User: The target is precorrin-2 dehydrogenase from Alteromonadales: MCIDHPLTERPKLSLTITRSLNVLVVGGGRAGYLKASSALKQKQLVTLLSERFNSECSALPCWQVQGDLYQWQWPDFEPFDLIYLALPWPHDEDKQQHLKQLCNQLMAKERLLCVSCRPELGNVVNPCVRQVGEYQLALSGSGDTPAVTRELTNSLAAHLAKIQQQENPL
The starting minibinder is: QKIKPAFELPPDSEALKKLEALTKKYGIDPKTLNPQDENFKKFQEARKKLNKQFPSAEFAKAAVHVQLLN

Predicted complex (target, then binder):
Amino acid sequence: MCIDHPLTERPKLSLTITRSLNVLVVGGGRAGYLKASSALKQKQLVTLLSERFNSECSALPCWQVQGDLYQWQWPDFEPFDLIYLALPWPHDEDKQQHLKQLCNQLMAKERLLCVSCRPELGNVVNPCVRQVGEYQLALSGSGDTPAVTRELTNSLAAHLAKIQQQENPL
Amino acid sequence: QKIKPAFELPPDSEALKKLEALTKKYGIDPKTLNPQDENFKKFQEARKKLNKQFPSAEFAKAAVHVQLLN
Repeated sequence: MCIDHPLTERPKLSLTITRSLNVLVVGGGRAGYLKASSALKQKQLVTLLSERFNSECSALPCWQVQGDLYQWQWPDFEPFDLIYLALPWPHDEDKQQHLKQLCNQLMAKERLLCVSCRPELGNVVNPCVRQVGEYQLALSGSGDTPAVTRELTNSLAAHLAKIQQQENPL
Repeated sequence: QKIKPAFELPPDSEALKKLEALTKKYGIDPKTLNPQDENFKKFQEARKKLNKQFPSAEFAKAAVHVQLLN
């Protein structure tokens, strides 16, 4: 019996980017903070965009631009290689259409786009990442259970650290 | 050789000139920001005021440009 794949599973290609990208993170809340903090730890050039920034975002060592995403059009994103839309999906239908059109234009212009609340509208997702000595461990799940993926990644990272301590032959 | 930006700023960008002057005034290294530095904290407050003088997209282009040139 052929197993049908009723779940829409998107293609994945895993790569390590070995240069600094110009990264835009849109969102001044917890989600924006997490994306910006992770990118900064990975030596990326980060700009935050939001109308308001919480205290965590304000304390980050990155460039911050106060502004309204909904006044931006595609050419305004031209400086950025990787864009995180790290904000809640808007309830306003005009804003929803603006974002959908913007996402399509950004991907058509071959930008890397991650839409946290609507991953299907973008073309990349972040794995859960841990640095263990000289290794970078990355785990990418379906996206349905982020907390489970994080717990698994932490457990795997701890195990890897233990293996590294036992490098000598027995 | 320095990598040129993939985007253009208007000639004589006022936002770029003012942002460059601000980074020099506070001795800010655009590539190694330190949030614990008191000069960085002062720079952040001045940068917020400067940001309001320009469309945010123009200011963002200036900010990226400053980072790429240094």
Where do they meet?

Reply: The site centers on the target's strand from Trp63 to Gln66, flanked by Pro61 on one side and Trp72, Glu78, Pro79 and Phe80 on the other. All three binder helices reach target Trp63. The structures and binding changes here are computed predictions, not measurements.

User: What happens when binder leucine 19 goes to valine, asparagine 51 to glutamine and lysine 61 to arginine?

Reply: The variant outperforms the start in silico and becomes the working design. Val19 still touches target Trp63, and Gln51 keeps the hydrogen bond to target Gln66's backbone. Where lysine only rested on target Pro79, Arg61 adds a salt bridge to Glu78 and a hydrogen bond to Pro75's backbone. Its branched, positively charged tip plausibly helps, though no replacement is tested alone.

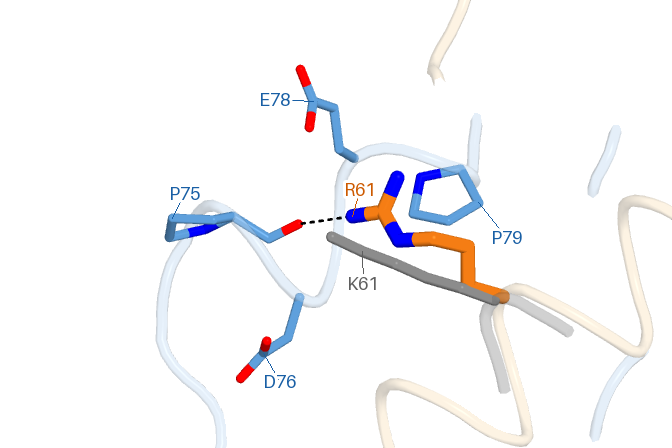
Lysine 61 to arginine near target Pro75, Glu78 and Pro79, with the old side chain gray, the new orange and target residues blue. Each close-up shows one of several predicted models, with close polar atoms joined by dashes; some don't hold up in repeat predictions, and the text doesn't count them.

User: And lysine 4 to phenylalanine, valine 19 to leucine and glutamine 51 to leucine?

Reply: Predicted binding is far weaker, with no reliable pose. Lys4 has no stable contact to lose, and Leu19 restores the starting residue. Leucine lacks Gln51's polar tip for bonding to target Gln66, one possible cause.

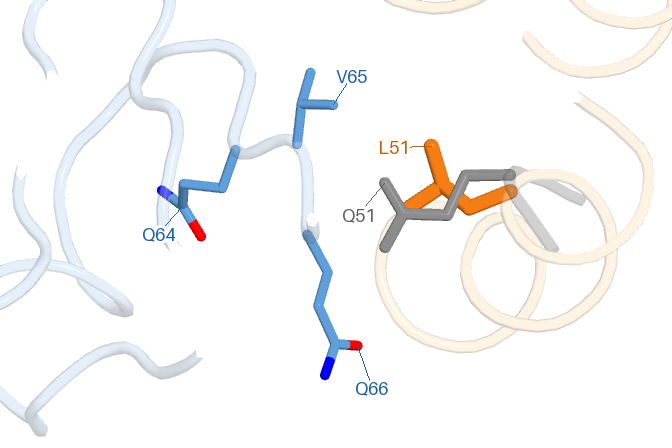
Glutamine 51 to leucine beside target Gln64, Val65 and Gln66.

User: How about arginine 47 to phenylalanine, alanine 60 to serine and leucine 68 to alanine?

Reply: This scores far below the working design, and its placement is uncertain. Phenylalanine cannot reproduce Arg47's hydrogen bond to target Gln64's backbone, and serine brings a hydroxyl where Ala60 meets the nonpolar faces of target Val65 and Trp72. Either could matter; Leu68 only grazes the target.

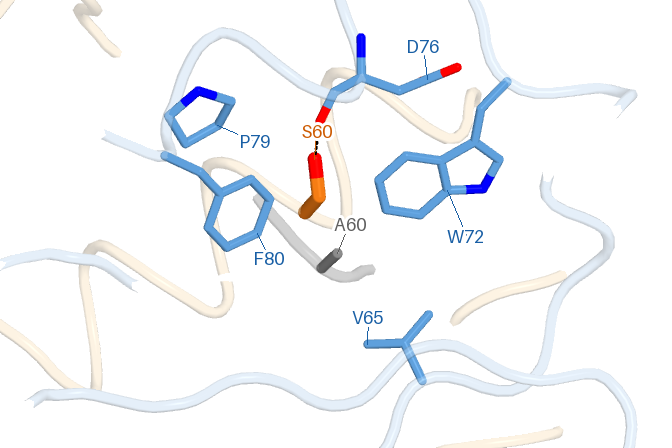
Alanine 60 to serine near target Val65, Trp72 and Phe80.

User: Leucine 33 to histidine, phenylalanine 43 to tyrosine and arginine 47 to alanine?

Reply: Predicted affinity is much lower. Leu33 covers target Pro61, Cys62 and Trp63, but the more polar histidine keeps only Pro61. Ala47 loses the bond to target Gln64, and although Tyr43 stays on target Trp63, binder Thr23 and Pro30 leave it. That thinner cover may explain the drop.

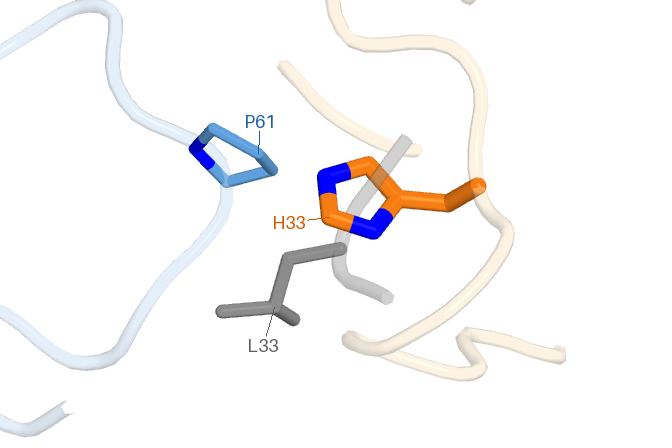
Leucine 33 to histidine by target Pro61, with the old binder laid onto the new pose.

User: What about lysine 4 to glutamate, proline 30 to phenylalanine and phenylalanine 59 to methionine?

Reply: It underperforms the working design in silico. Position 4 remains unengaged. Phe30 lies against target Pro61, Cys62 and Trp63, but Pro30's backbone hydrogen bond to that tryptophan disappears. Met59 merely brushes target Trp63 and Val65, where the aromatic ring sat firmly. The new packing apparently fails to offset the losses.

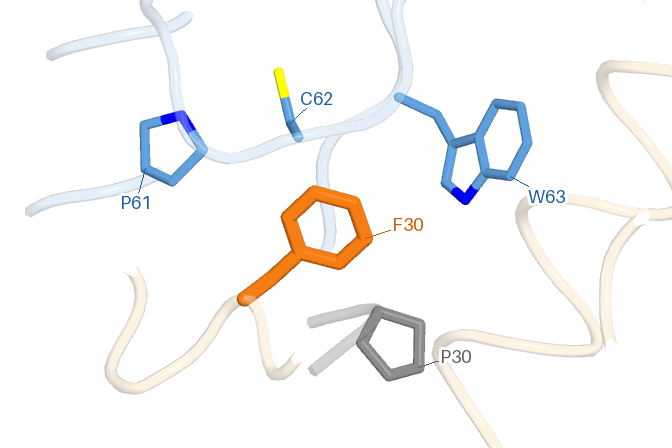
Proline 30 to phenylalanine by target Pro61, Cys62 and Trp63, with the old binder laid onto the new pose.

User: Leucine 33 to lysine, proline 35 to alanine and arginine 61 to glycine?

Reply: Predicted binding is much weaker, and no dependable pose emerges. The first two replacements put charge and a smaller side chain where the binder covers target Pro61. Glycine removes the salt bridge to target Glu78 and may loosen the third helix.

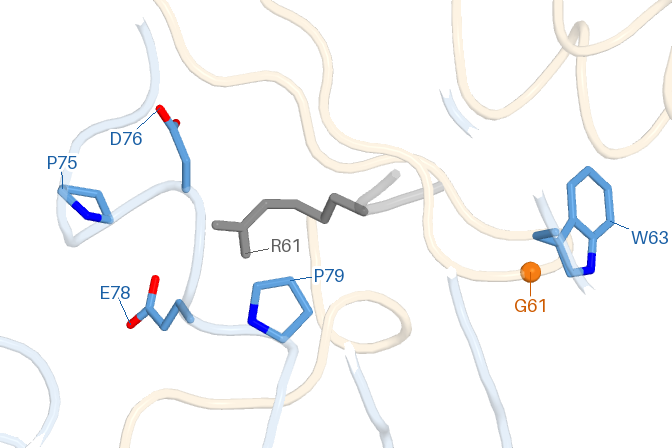
Arginine 61 to glycine near target Glu78 and Pro79, with the variant laid onto the earlier design's pose.

User: And lysine 31 to arginine, arginine 61 to methionine and alanine 63 to proline?

Reply: The variant scores far below the working design, without a trustworthy arrangement. Lys31 only skims target Leu45, but methionine has no charge to pair with target Glu78. Proline could also distort the helix just where binder Ala63 meets target Trp63.

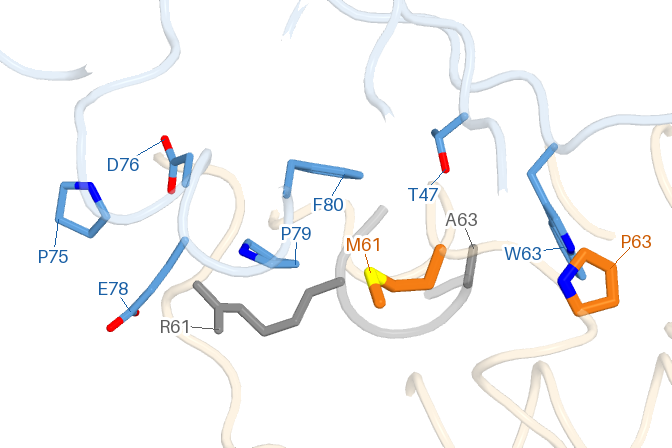
Arginine 61 to methionine and alanine 63 to proline near target Trp63 and Glu78, with the variant laid onto the earlier design's pose.

User: What of phenylalanine 7 to alanine, proline 35 to phenylalanine and arginine 61 to methionine?

Reply: Predicted affinity is far lower. Phe35 keeps proline's contact with target Pro61. Met61 still touches target Pro79 but loses the bonds to Glu78 and Pro75, while Ala7 gives up the ring's packing against that same Glu78 and Pro79. Together they probably weaken this flank.

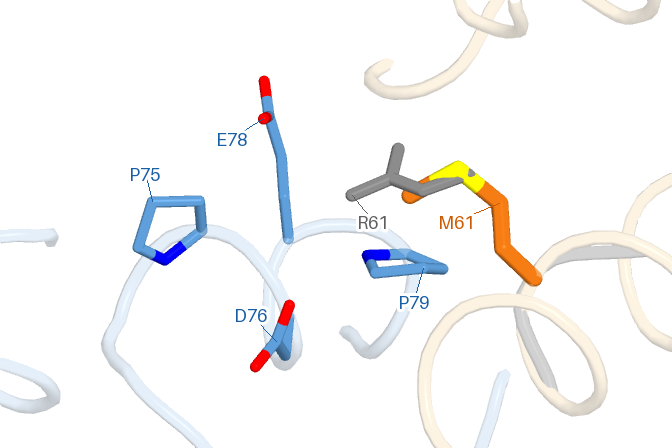
Arginine 61 to methionine beside target Pro75, Glu78 and Pro79.

User: Lysine 4 to glutamine, valine 64 to tyrosine and glutamine 67 to phenylalanine?

Reply: It underperforms badly in silico, leaving the pose unresolved. Position 4 starts out unengaged, but Val64 nestles against target Asn22, Pro79 and Phe80, and Gln67 against target Trp63. Two bulky rings may not fit there.

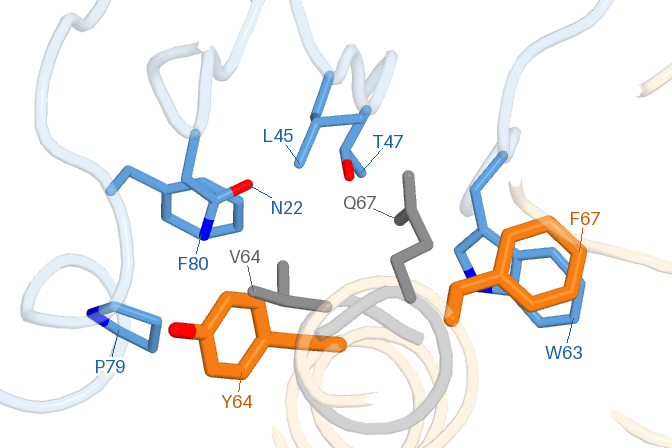
Valine 64 to tyrosine and glutamine 67 to phenylalanine near target Trp63, Pro79 and Phe80.

User: How do serine 56 to alanine, alanine 57 to serine and valine 64 to isoleucine fare?

Reply: Predicted binding is far weaker, with no convincing placement. Alanine cannot make Ser56's side-chain hydrogen bond to target Trp72, Ser57 adds polarity against that ring, and Ile64 may crowd target Pro79 and Phe80. These modest changes suggest a close fit along the third helix.

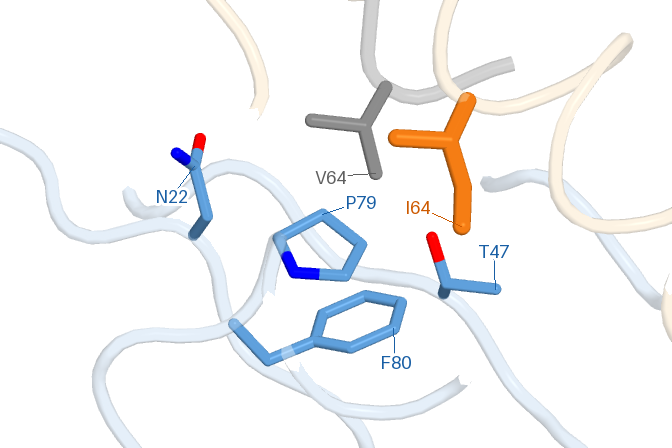
Valine 64 to isoleucine beside target Asn22, Pro79 and Phe80.

User: Phenylalanine 40 to tyrosine, arginine 47 to histidine and glutamine 51 to leucine?

Reply: The result scores well below the working design. Tyr40 gains a hydrogen bond to target Leu60's backbone, and His47 retains the one to target Gln64. Leu51, however, touches target Val65 and Gln66 without glutamine's hydrogen bond, and binder Pro30 and Leu33 lose their hold on target Trp63. Those losses seem to dominate.

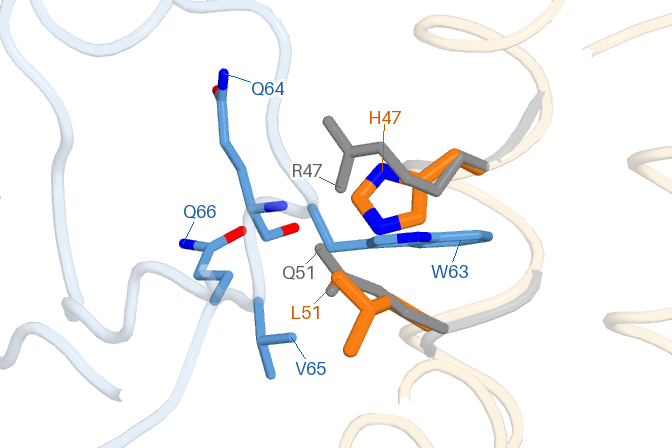
Glutamine 51 to leucine and arginine 47 to histidine along target Trp63 to Gln66.

User: What about arginine 47 to glutamine, histidine 65 to tyrosine and valine 66 to leucine?

Reply: Predicted affinity is higher, so this becomes the working design. Gln47 preserves the packing on target Trp63 and the bond to Gln64's backbone with a shorter, neutral side chain. Position 65 remains unengaged, Leu66 loses valine's contact with target Trp63, and binder Pro35 picks up target Ala59. The contacts do not clearly explain the gain.

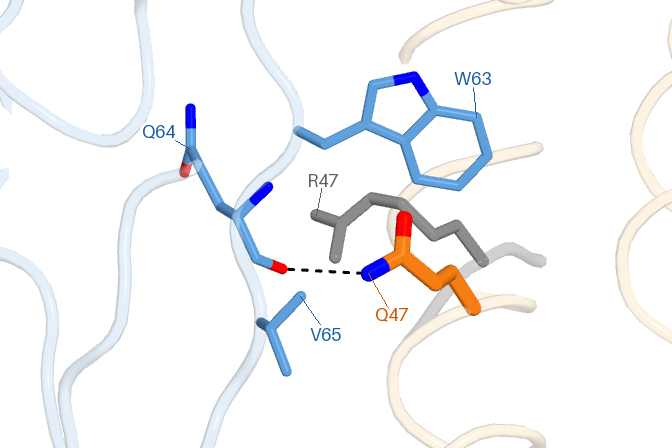
Arginine 47 to glutamine beside target Trp63, Gln64 and Val65.

User: Leucine 9 to phenylalanine, threonine 23 to leucine and glutamine 47 to arginine?

Reply: This scores far below the new working design. Position 9 has no lasting contact either way, Leu23 still meets target Trp63, and Arg47 matches glutamine's contacts. Binder Gln67 slips off target Leu45, hardly enough to explain so large a fall.

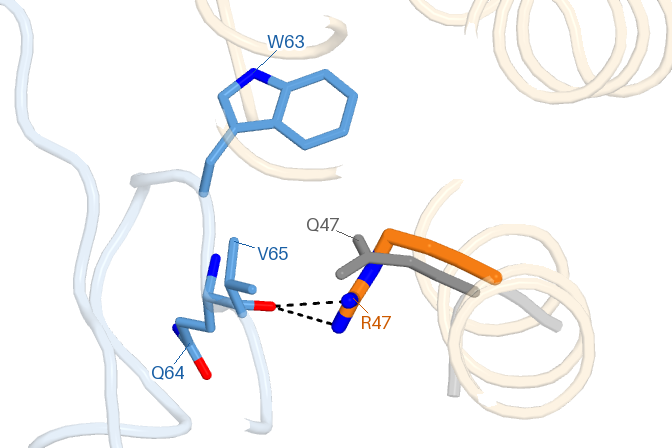
Glutamine 47 to arginine beside target Trp63, Gln64 and Val65.

User: And leucine 9 to phenylalanine, valine 19 to leucine and leucine 22 to alanine?

Reply: Predicted binding is weaker. Positions 9 and 22 remain unengaged and Leu19 still touches target Trp63, but binder Gln47 leaves that ring and binder Gln67 leaves target Leu45. Altered packing within the binder may be responsible.

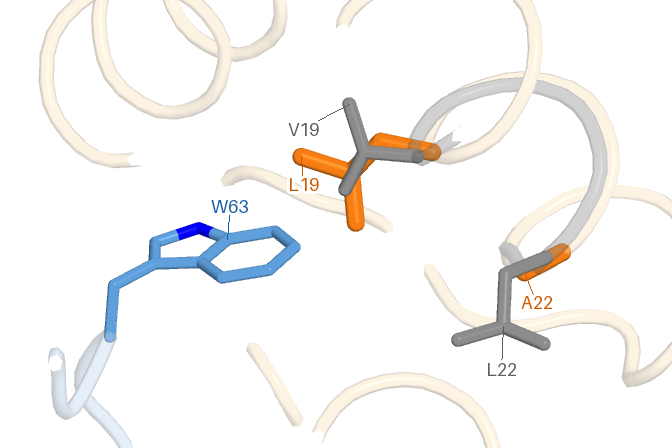
Valine 19 to leucine and leucine 22 to alanine near target Trp63.

User: Leucine 9 to phenylalanine and valine 19 to leucine, with glutamine 47 to arginine?

Reply: That also underperforms in silico. The replaced positions keep their contact patterns, but around target Trp63, binder Thr23, Pro30 and Phe59 lose contact while binder Ala63 and Gln67 gain hydrogen bonds. The longer Leu19 may shift this cluster, though Phe9, present in all three of these variants, is also suspect.

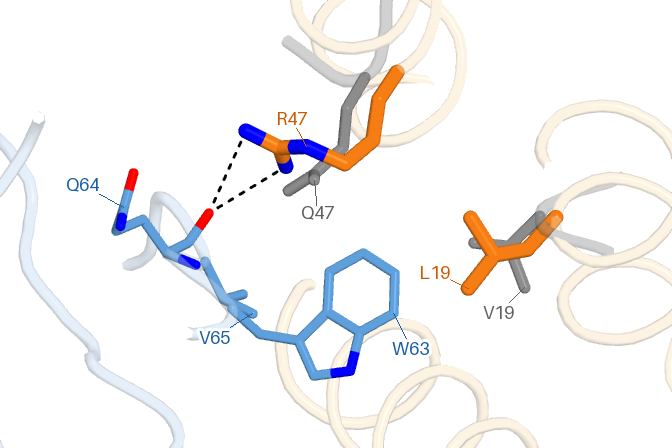
Glutamine 47 to arginine and valine 19 to leucine near target Trp63 and Gln64.

User: What about leucine 33 to phenylalanine, lysine 52 to arginine and alanine 57 to isoleucine?

Reply: Predicted affinity is much lower. Phe33 and Ile57 keep their predecessors' partners, while Arg52 loses a faint contact with target Gln66. Binder Gln47 loses its bond to target Gln64, which binder Gln51 picks up, suggesting that added bulk shifts the fit.

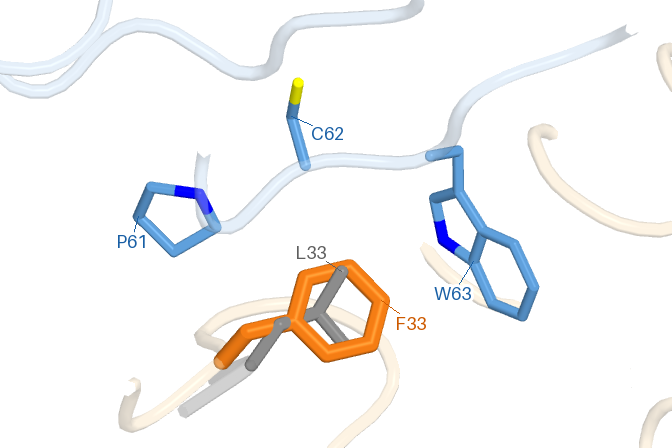
Leucine 33 to phenylalanine against target Pro61, Cys62 and Trp63.

User: Which design comes out best, and what does this target want?

Reply: The best carries Val19, Gln47, Gln51, Arg61, Tyr65 and Leu66. It scores far above the start, with a confidently predicted interface.
Its sequence is: QKIKPAFELPPDSEALKKVEALTKKYGIDPKTLNPQDENFKKFQEAQKKLQKQFPSAEFARAAVYLQLLN

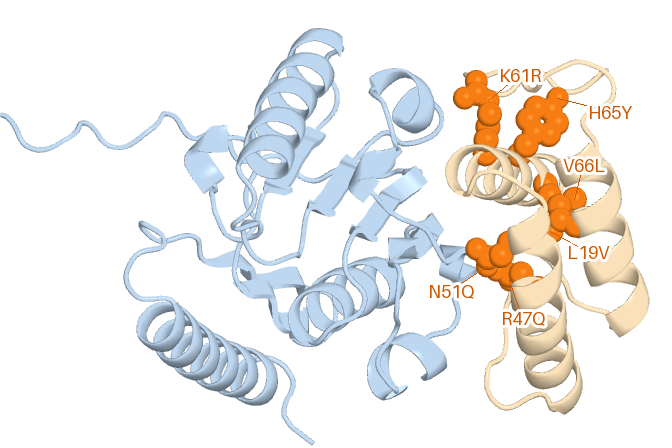
The final complex, with the target pale blue, the binder pale orange and side chains that differ from the start as orange spheres.

The predictions favor enclosing target Trp63 with binder Val19, Thr23, Leu33, Phe43, Phe59, Ala63 and Gln67, backed by Pro30's backbone hydrogen bond. They favor hydrogen-bond donors at binder positions 47 and 51, here glutamines, for the target's strand backbone, and Arg61 opposite target Glu78. Binder Ser56, Ala57, Ala60 and Val64 supply compact side chains against target Trp72, Pro79 and Phe80, while binder Phe7 and Pro35 cover the flanks.

Since replacements always come in groups, the cautions are inferences: avoid nonpolar residues at binder positions 47, 51 and 61, polar ones at 33, extra bulk at 57 and 64, and proline inside the third helix.